The target is large ribosomal subunit protein uL5 from the Parcubacteria group.

Target sequence: MSTLKQKFESKIISQVKKELGLSNDFEVPALKKVVINCGIGRFVAGDDKKDQKQSVVDEVSKILASISGQKPRENRAQKSIAGFKLREGDLIGLSVTLRGERMYSFLERFINTVLPRVRDFRGIPDKSVSPDGILNIGLKEHIVFPELTGEDFRRIYGMQITVVTKVVDRNQAMSLFKVLKVPFQK

Starting minibinder: SQYYDPKELFLSMLADFQKEMEKFKKNVDGMTLEEAKKEFDDLTEMFYETRDEGLPFKGKEMDQMLNEAEEVSDIWEAFKKRKRAEQ

Folding the sequences together gives this model.
Amino acid sequence: MSTLKQKFESKIISQVKKELGLSNDFEVPALKKVVINCGIGRFVAGDDKKDQKQSVVDEVSKILASISGQKPRENRAQKSIAGFKLREGDLIGLSVTLRGERMYSFLERFINTVLPRVRDFRGIPDKSVSPDGILNIGLKEHIVFPELTGEDFRRIYGMQITVVTKVVDRNQAMSLFKVLKVPFQK
Amino acid sequence: SQYYDPKELFLSMLADFQKEMEKFKKNVDGMTLEEAKKEFDDLTEMFYETRDEGLPFKGKEMDQMLNEAEEVSDIWEAFKKRKRAEQ
Repeated sequence: MSTLKQKFESKIISQVKKELGLSNDFEVPALKKVVINCGIGRFVAGDDKKDQKQSVVDEVSKILASISGQKPRENRAQKSIAGFKLREGDLIGLSVTLRGERMYSFLERFINTVLPRVRDFRGIPDKSVSPDGILNIGLKEHIVFPELTGEDFRRIYGMQITVVTKVVDRNQAMSLFKVLKVPFQK
Repeated sequence: SQYYDPKELFLSMLADFQKEMEKFKKNVDGMTLEEAKKEFDDLTEMFYETRDEGLPFKGKEMDQMLNEAEEVSDIWEAFKKRKRAEQ
């Protein structure tokens, strides 16, 4: 039985060759990774929010692990700014990098289950795909993920999903996203 | 809408933050310590909100923001020192 990764990669190859009339020099576009990012600086910064830091970290860690199937990493400040009370090494966010089978599994759930749950969703604007073939999707509220329960909604967290590709231009990226059935605006 | 374009939002927040930083720099010498602290607390909130949104977009804009924030931080620290010395 082919894996979800093998299924999509085979489909990408066949459809890209058809749509673009053969990729030059056998360079077929590919998905590289998906990054899910949740910045938390605003919840934990400042002396008056010190008590909630561990609670926020625990909540976001659980949320990201639930939606990705993978333990997140901590993102930390690389520079101190005294007036803003930012110290090098301060926790500023959590993220997960998905590759391979976990990446394809997440994308399938995201496209087929999460995005349809967004009320009044009208598709992703074409401009969300950068000239170098990166798709960035912002979500204001994590409540759109069906993996999450009521206890995961104590605080509302926004997040950004970044789909990174290996492409030579934006046109290859768009062909790749069409194979994945990314719901673009008409 | 629950969906948004995170690069567009980041650049918009950055522009607003940059404007407020410049406004603080121009006006702070005419403020009391209490007024300036209230304004700088607002800048601090904007800094973290903008940085949180910008985390996926490492590059020139983030570097510029951090450099500008350092400058404003230095101005704020010097202002506090001067006002305390005026006691």

Every structure and binding outcome here comes from prediction, with nothing measured experimentally.

## Round 1: E53Q

E53Q weakens predicted binding relative to the starting design, which remains the template. In the binder's second helix, E53 hydrogen-bonds to target Q160, whereas glutamine only grazes it. The charged carboxylate is probably the better acceptor for this amide.

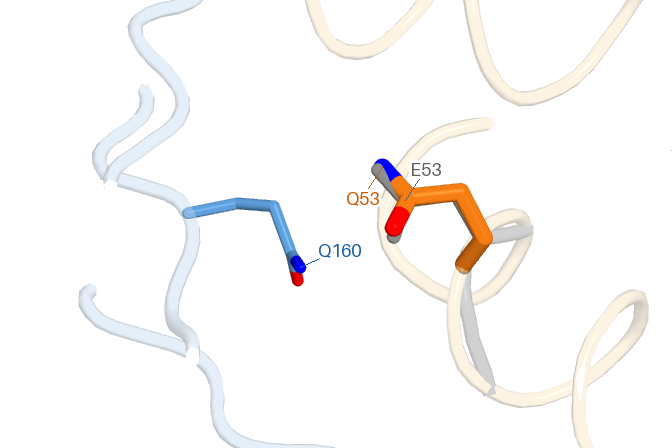
E53Q beside target Q160, with the old side chain gray, the new one orange and target residues blue. Each close-up shows one of several predicted models, with close polar atoms joined by dashes; some don't hold up in repeat predictions, and the text doesn't count them.

## Round 2: Y4E

With Y4E, predicted binding is far weaker, and the template stands. Y4, in the binder's N-terminal loop, pairs its backbone with target G138, lies against G138, L139 and K140, and hydrogen-bonds to Q160. The variant cannot be placed reliably on the target, suggesting that a negative charge suits this strand surface poorly.

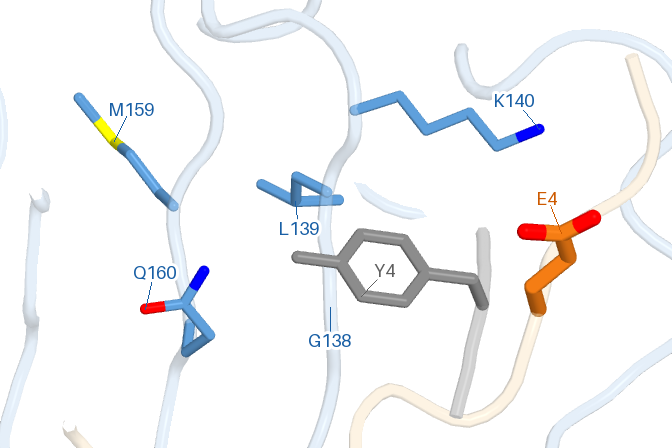
Y4E with target G138, L139, K140 and Q160.

## Round 3: R51W

R51W leaves predicted binding essentially unchanged and is not adopted. From the second helix, R51 rests on target I92, and tryptophan also reaches A77 and L86. However, binder E49, D52 and L55 lose packing against target R42, G41 and I92, respectively, which may cancel the benefit.

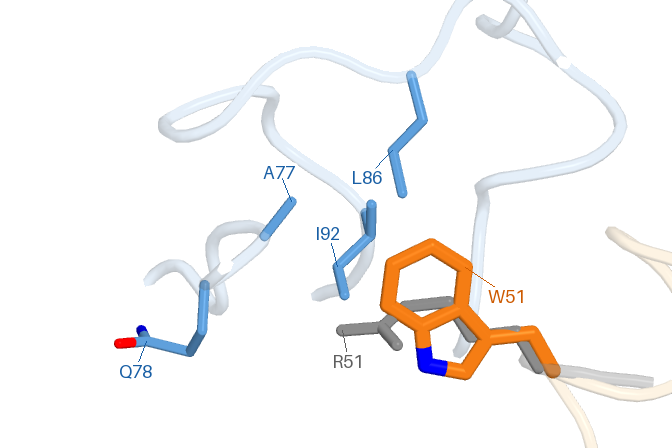
R51W with target A77, L86 and I92.

## Round 4: F47Y

F47Y makes predicted binding much weaker, so phenylalanine stays. Both rings, projecting from the second helix, contact target I81, F84 and L86. The contacts do not explain the loss, although burying a hydroxyl among these nonpolar side chains could be costly.

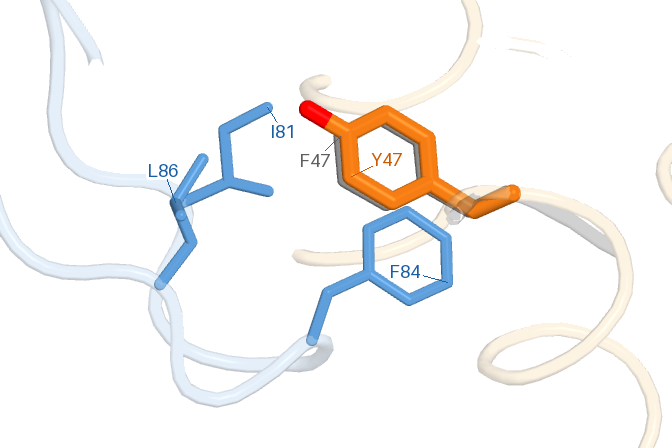
F47Y with target I81, F84 and L86.

## Round 5: Y4D

Predicted binding is far weaker with Y4D, which is discarded. No dependable pose emerges to replace the tyrosine's contacts along target G138 to K140. Aspartate thus behaves like glutamate, reinforcing the inference that this site disfavors acids.

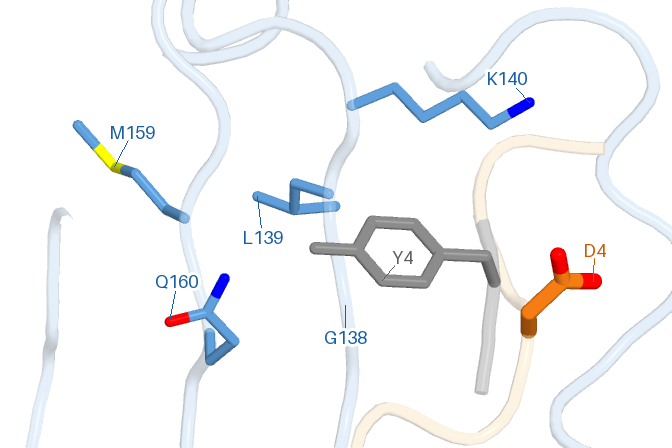
Y4D with target G138, L139, K140 and Q160.

## Round 6: F40Y

F40Y yields much weaker predicted binding and is set aside. F40, in the second helix, sits against target G83 and F84. Tyrosine keeps this packing and adds a hydrogen bond to the G83 backbone, so the contacts leave the decline unexplained. An extra hydrogen bond need not improve a design.

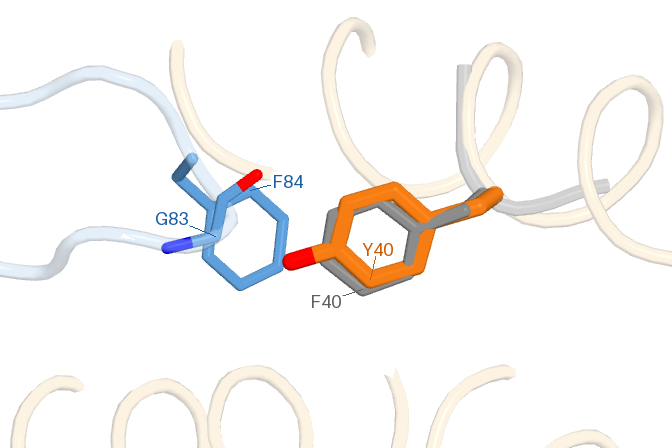
F40Y with target G83 and F84.

## Round 7: Y4V+A69W

Y4V+A69W greatly weakens predicted binding, and the template is retained. Valine replaces the tyrosine lying along target G138 to K140, while tryptophan replaces a small third-helix residue touching target F84. Crowding near F84 or a poor fit of branched valine could be responsible, but the pose is too uncertain to say.

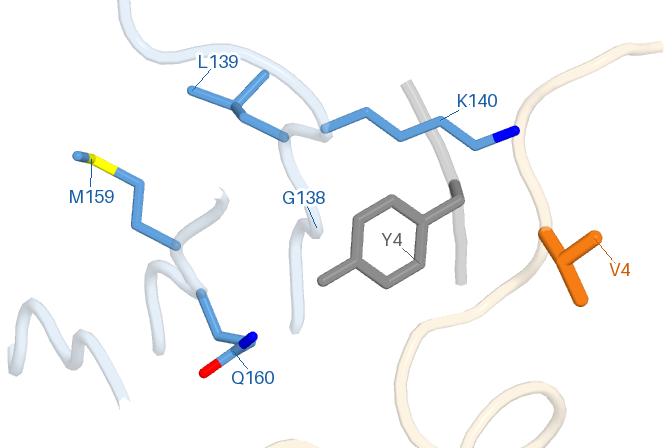
Y4V, with the variant laid onto the earlier design's pose, beside target G138, L139, K140 and Q160.

## Round 8: F47H+L55F

For F47H+L55F, predicted binding is again far weaker, and neither substitution is kept. Histidine brings polarity to the position facing target I81, F84 and L86, and phenylalanine enlarges the second-helix residue resting on target I92. The variant has no trustworthy pose, and either change might be the cause.

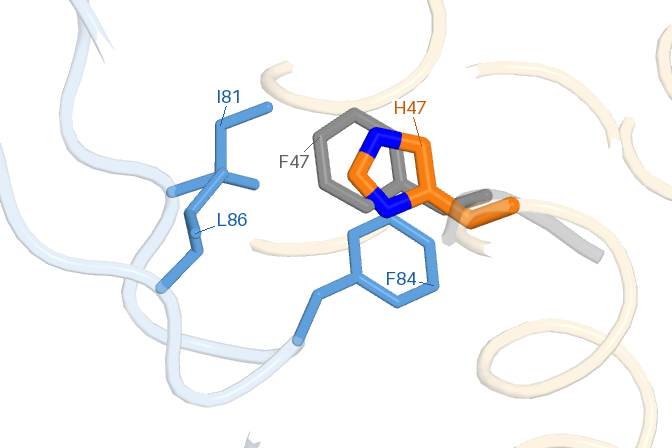
F47H with target I81, F84 and L86.

## Round 9: D5N

D5N strengthens predicted binding and becomes the template. Both residues at this loop position only brush target K127 and S128, but their neighbors rearrange. Binder S1 gains a hydrogen bond to target D120, while binder Y3 leaves target I124, P125 and S128 for V118 and D120. Removing the charge may therefore help indirectly, by letting the N-terminus settle differently.

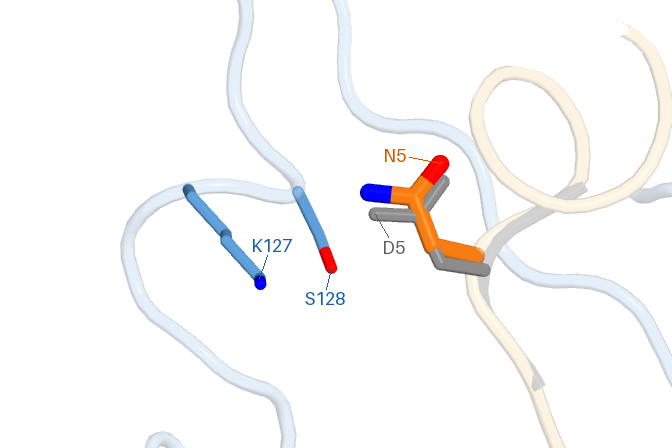
D5N near target K127 and S128.

## Round 10: L43W+F47M

L43W+F47M gives weaker predicted binding than the new template and is dropped. Tryptophan at second-helix position 43, like leucine, scarcely reaches target F84. Methionine keeps F84 but loses target I81 and L86, even as binder F17 and L66 gain contacts with F84 and I81, respectively. Poorer filling of this patch is plausible, although the substitutions cannot be separated.

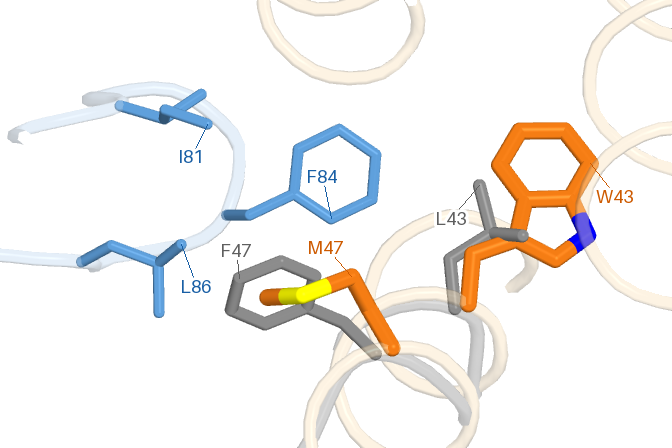
L43W+F47M with target I81, F84 and L86.

## Round 11: Y3L+E8L

Predicted binding is stronger with Y3L+E8L, and the pair is carried forward. Y3 lies against target V118, D120, F121 and G123, hydrogen-bonding to the R122 and G123 backbone. Leucine instead occupies a hydrophobic pocket of target L115, V118, F121 and L139. In the first helix, E8L gives up a salt bridge to target K127 and makes no lasting contact. Binder S1 switches from target D120 to K140, and binder Q2 gains contacts with V118 and E141. This round alone cannot assign the credit.

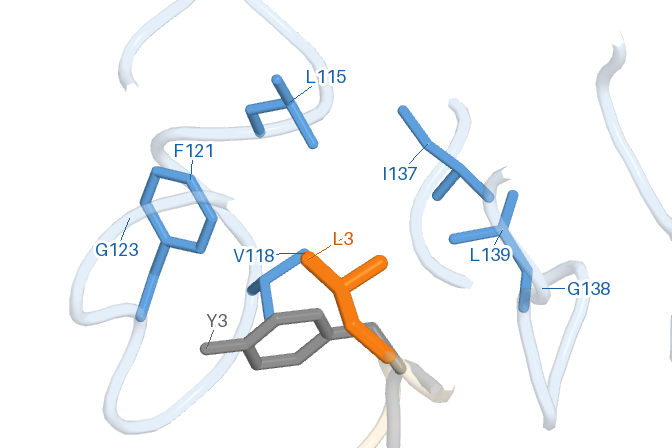
Y3L with target L115, V118, F121 and L139.

## Round 12: Q2I+D52P

Q2I+D52P weakens predicted binding and is not retained. Isoleucine preserves the loop's backbone pairing with target K140 but loses the hydrogen bonds to E141. D52, in the second helix, forms a salt bridge with target R42 and hydrogen-bonds to the G41 and R42 backbone. Proline holds none of these and may distort the helix. Either loss of polar contacts could contribute.

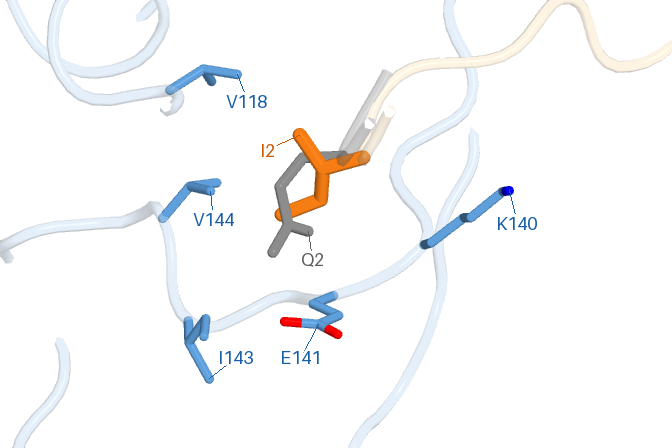
Q2I with target V118, K140 and E141.

## Round 13: L3Y

The reversion L3Y leaves predicted binding about the same, so the template keeps leucine. Tyrosine gives up target L115 and L139 and recovers its hydrogen bonds to the R122 and G123 backbone, while binder S1 returns to target D120. The two arrangements appear comparable, which points to E8L as the likelier source of the gain in round 11, for reasons its contacts do not reveal.

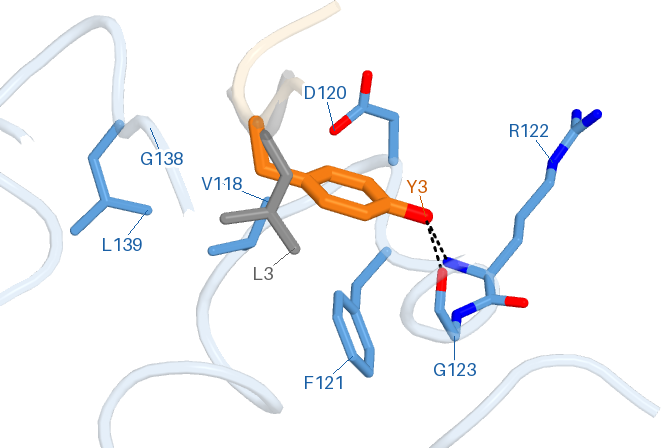
L3Y with target V118, D120, F121, R122 and G123.

## Round 14: Y4R

Under Y4R, predicted binding is weaker, and tyrosine is kept. Arginine maintains the backbone pairing with target G138 but loses the L139 packing and Q160 hydrogen bond, and binder S1 releases target K140. A positive charge beside that lysine may be unfavorable.

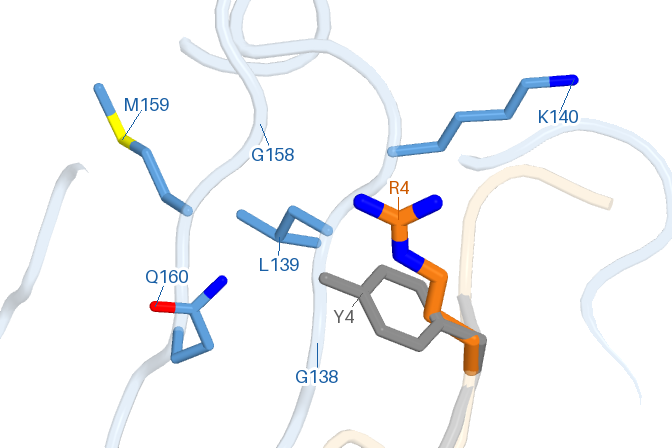
Y4R with target G138, L139, K140 and Q160.

## Round 15: Y48H+R51Q

Y48H+R51Q produces stronger predicted binding and becomes the template. Both second-helix positions preserve their contacts: histidine lies against target G41, R42 and A45 and hydrogen-bonds to the F84 backbone, while glutamine rests on target I92. Elsewhere, binder F17, T44 and L66 gain packing on target F84, K85 and I81, respectively. The smaller side chains may let the helices seat more closely, although neither substitution is tested alone.

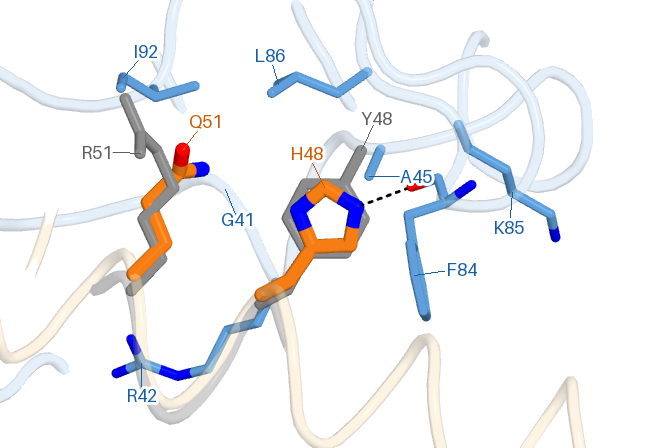
Y48H+R51Q with target G41, R42, A45, F84 and I92.

## Round 16: Y4N

With Y4N, predicted binding is effectively unchanged, and the template stays as it is. Asparagine retains the backbone pairing and packing with target G138 but loses L139, K140 and Q160, and binder S1 and Q2 also shed hydrogen bonds. The ring thus seems dispensable in this template. Neutrality may matter more, although the charged variants were tested on earlier templates.

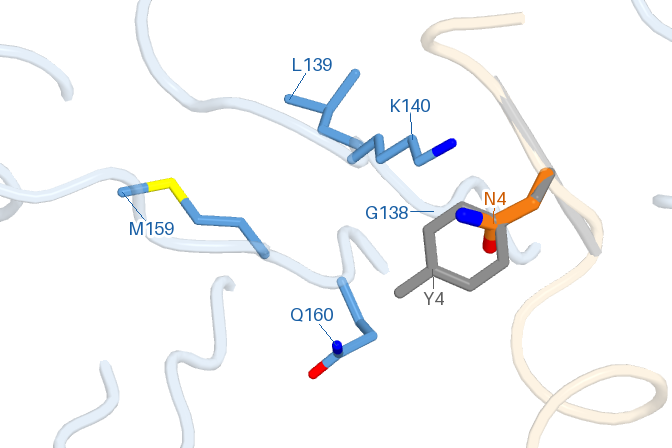
Y4N with target G138, L139, K140 and Q160.

## Round 17: F47I+W76F

F47I+W76F leads to weaker predicted binding and is rejected. Isoleucine, like methionine, touches target F84 but misses I81 and L86. In the third helix, phenylalanine loses the marginal contact of W76 with target G83, and binder F17 also leaves target F84. Incomplete packing at position 47 is a reasonable explanation, though W76F may contribute.

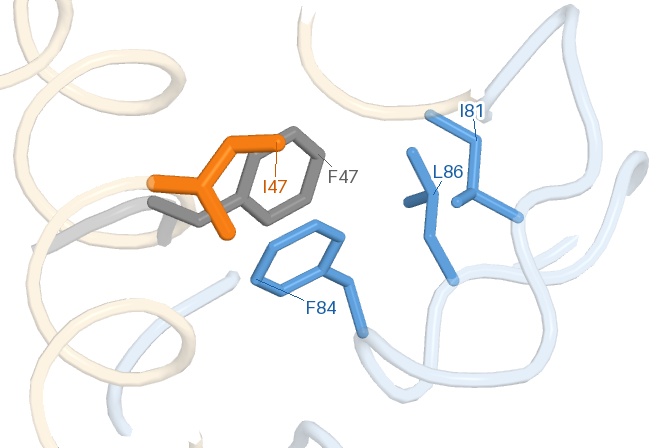
F47I with target I81, F84 and L86.

## The final design and the target's preferences

The best design is the template from round 15, carrying Y3L+D5N+E8L+Y48H+R51Q. Its predicted binding is far stronger than that of the starting design, and its interface is modelled with confidence.

Final sequence: SQLYNPKLLFLSMLADFQKEMEKFKKNVDGMTLEEAKKEFDDLTEMFHETQDEGLPFKGKEMDQMLNEAEEVSDIWEAFKKRKRAEQ

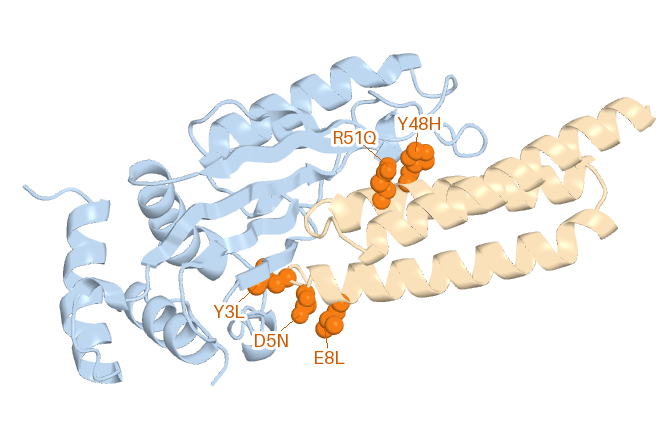
The final complex, with the target pale blue, the binder pale orange and side chains that differ from the start as orange spheres.

The predictions favor a nonpolar surface around target I81, F84 and L86, centered on binder F40 and F47. Adding a hydroxyl to either ring is strongly disfavored, and every paired substitution that replaces F47 also fares worse. Nearby, they favor H48 and Q51 together, along with the acids D52, facing target R42, and E53. The case for D52 rests on its contacts and a paired substitution.

At the N-terminus, binder Q2 and Y4 pair through their backbones with target K140 and G138. Position 3 accepts leucine or tyrosine, and position 4 accepts tyrosine or asparagine but disfavors charge, especially the acids tested on the starting design. Neutral residues are preferred at position 5 and probably at position 8. Added bulk or an extra hydrogen bond does not by itself strengthen predicted binding to this target.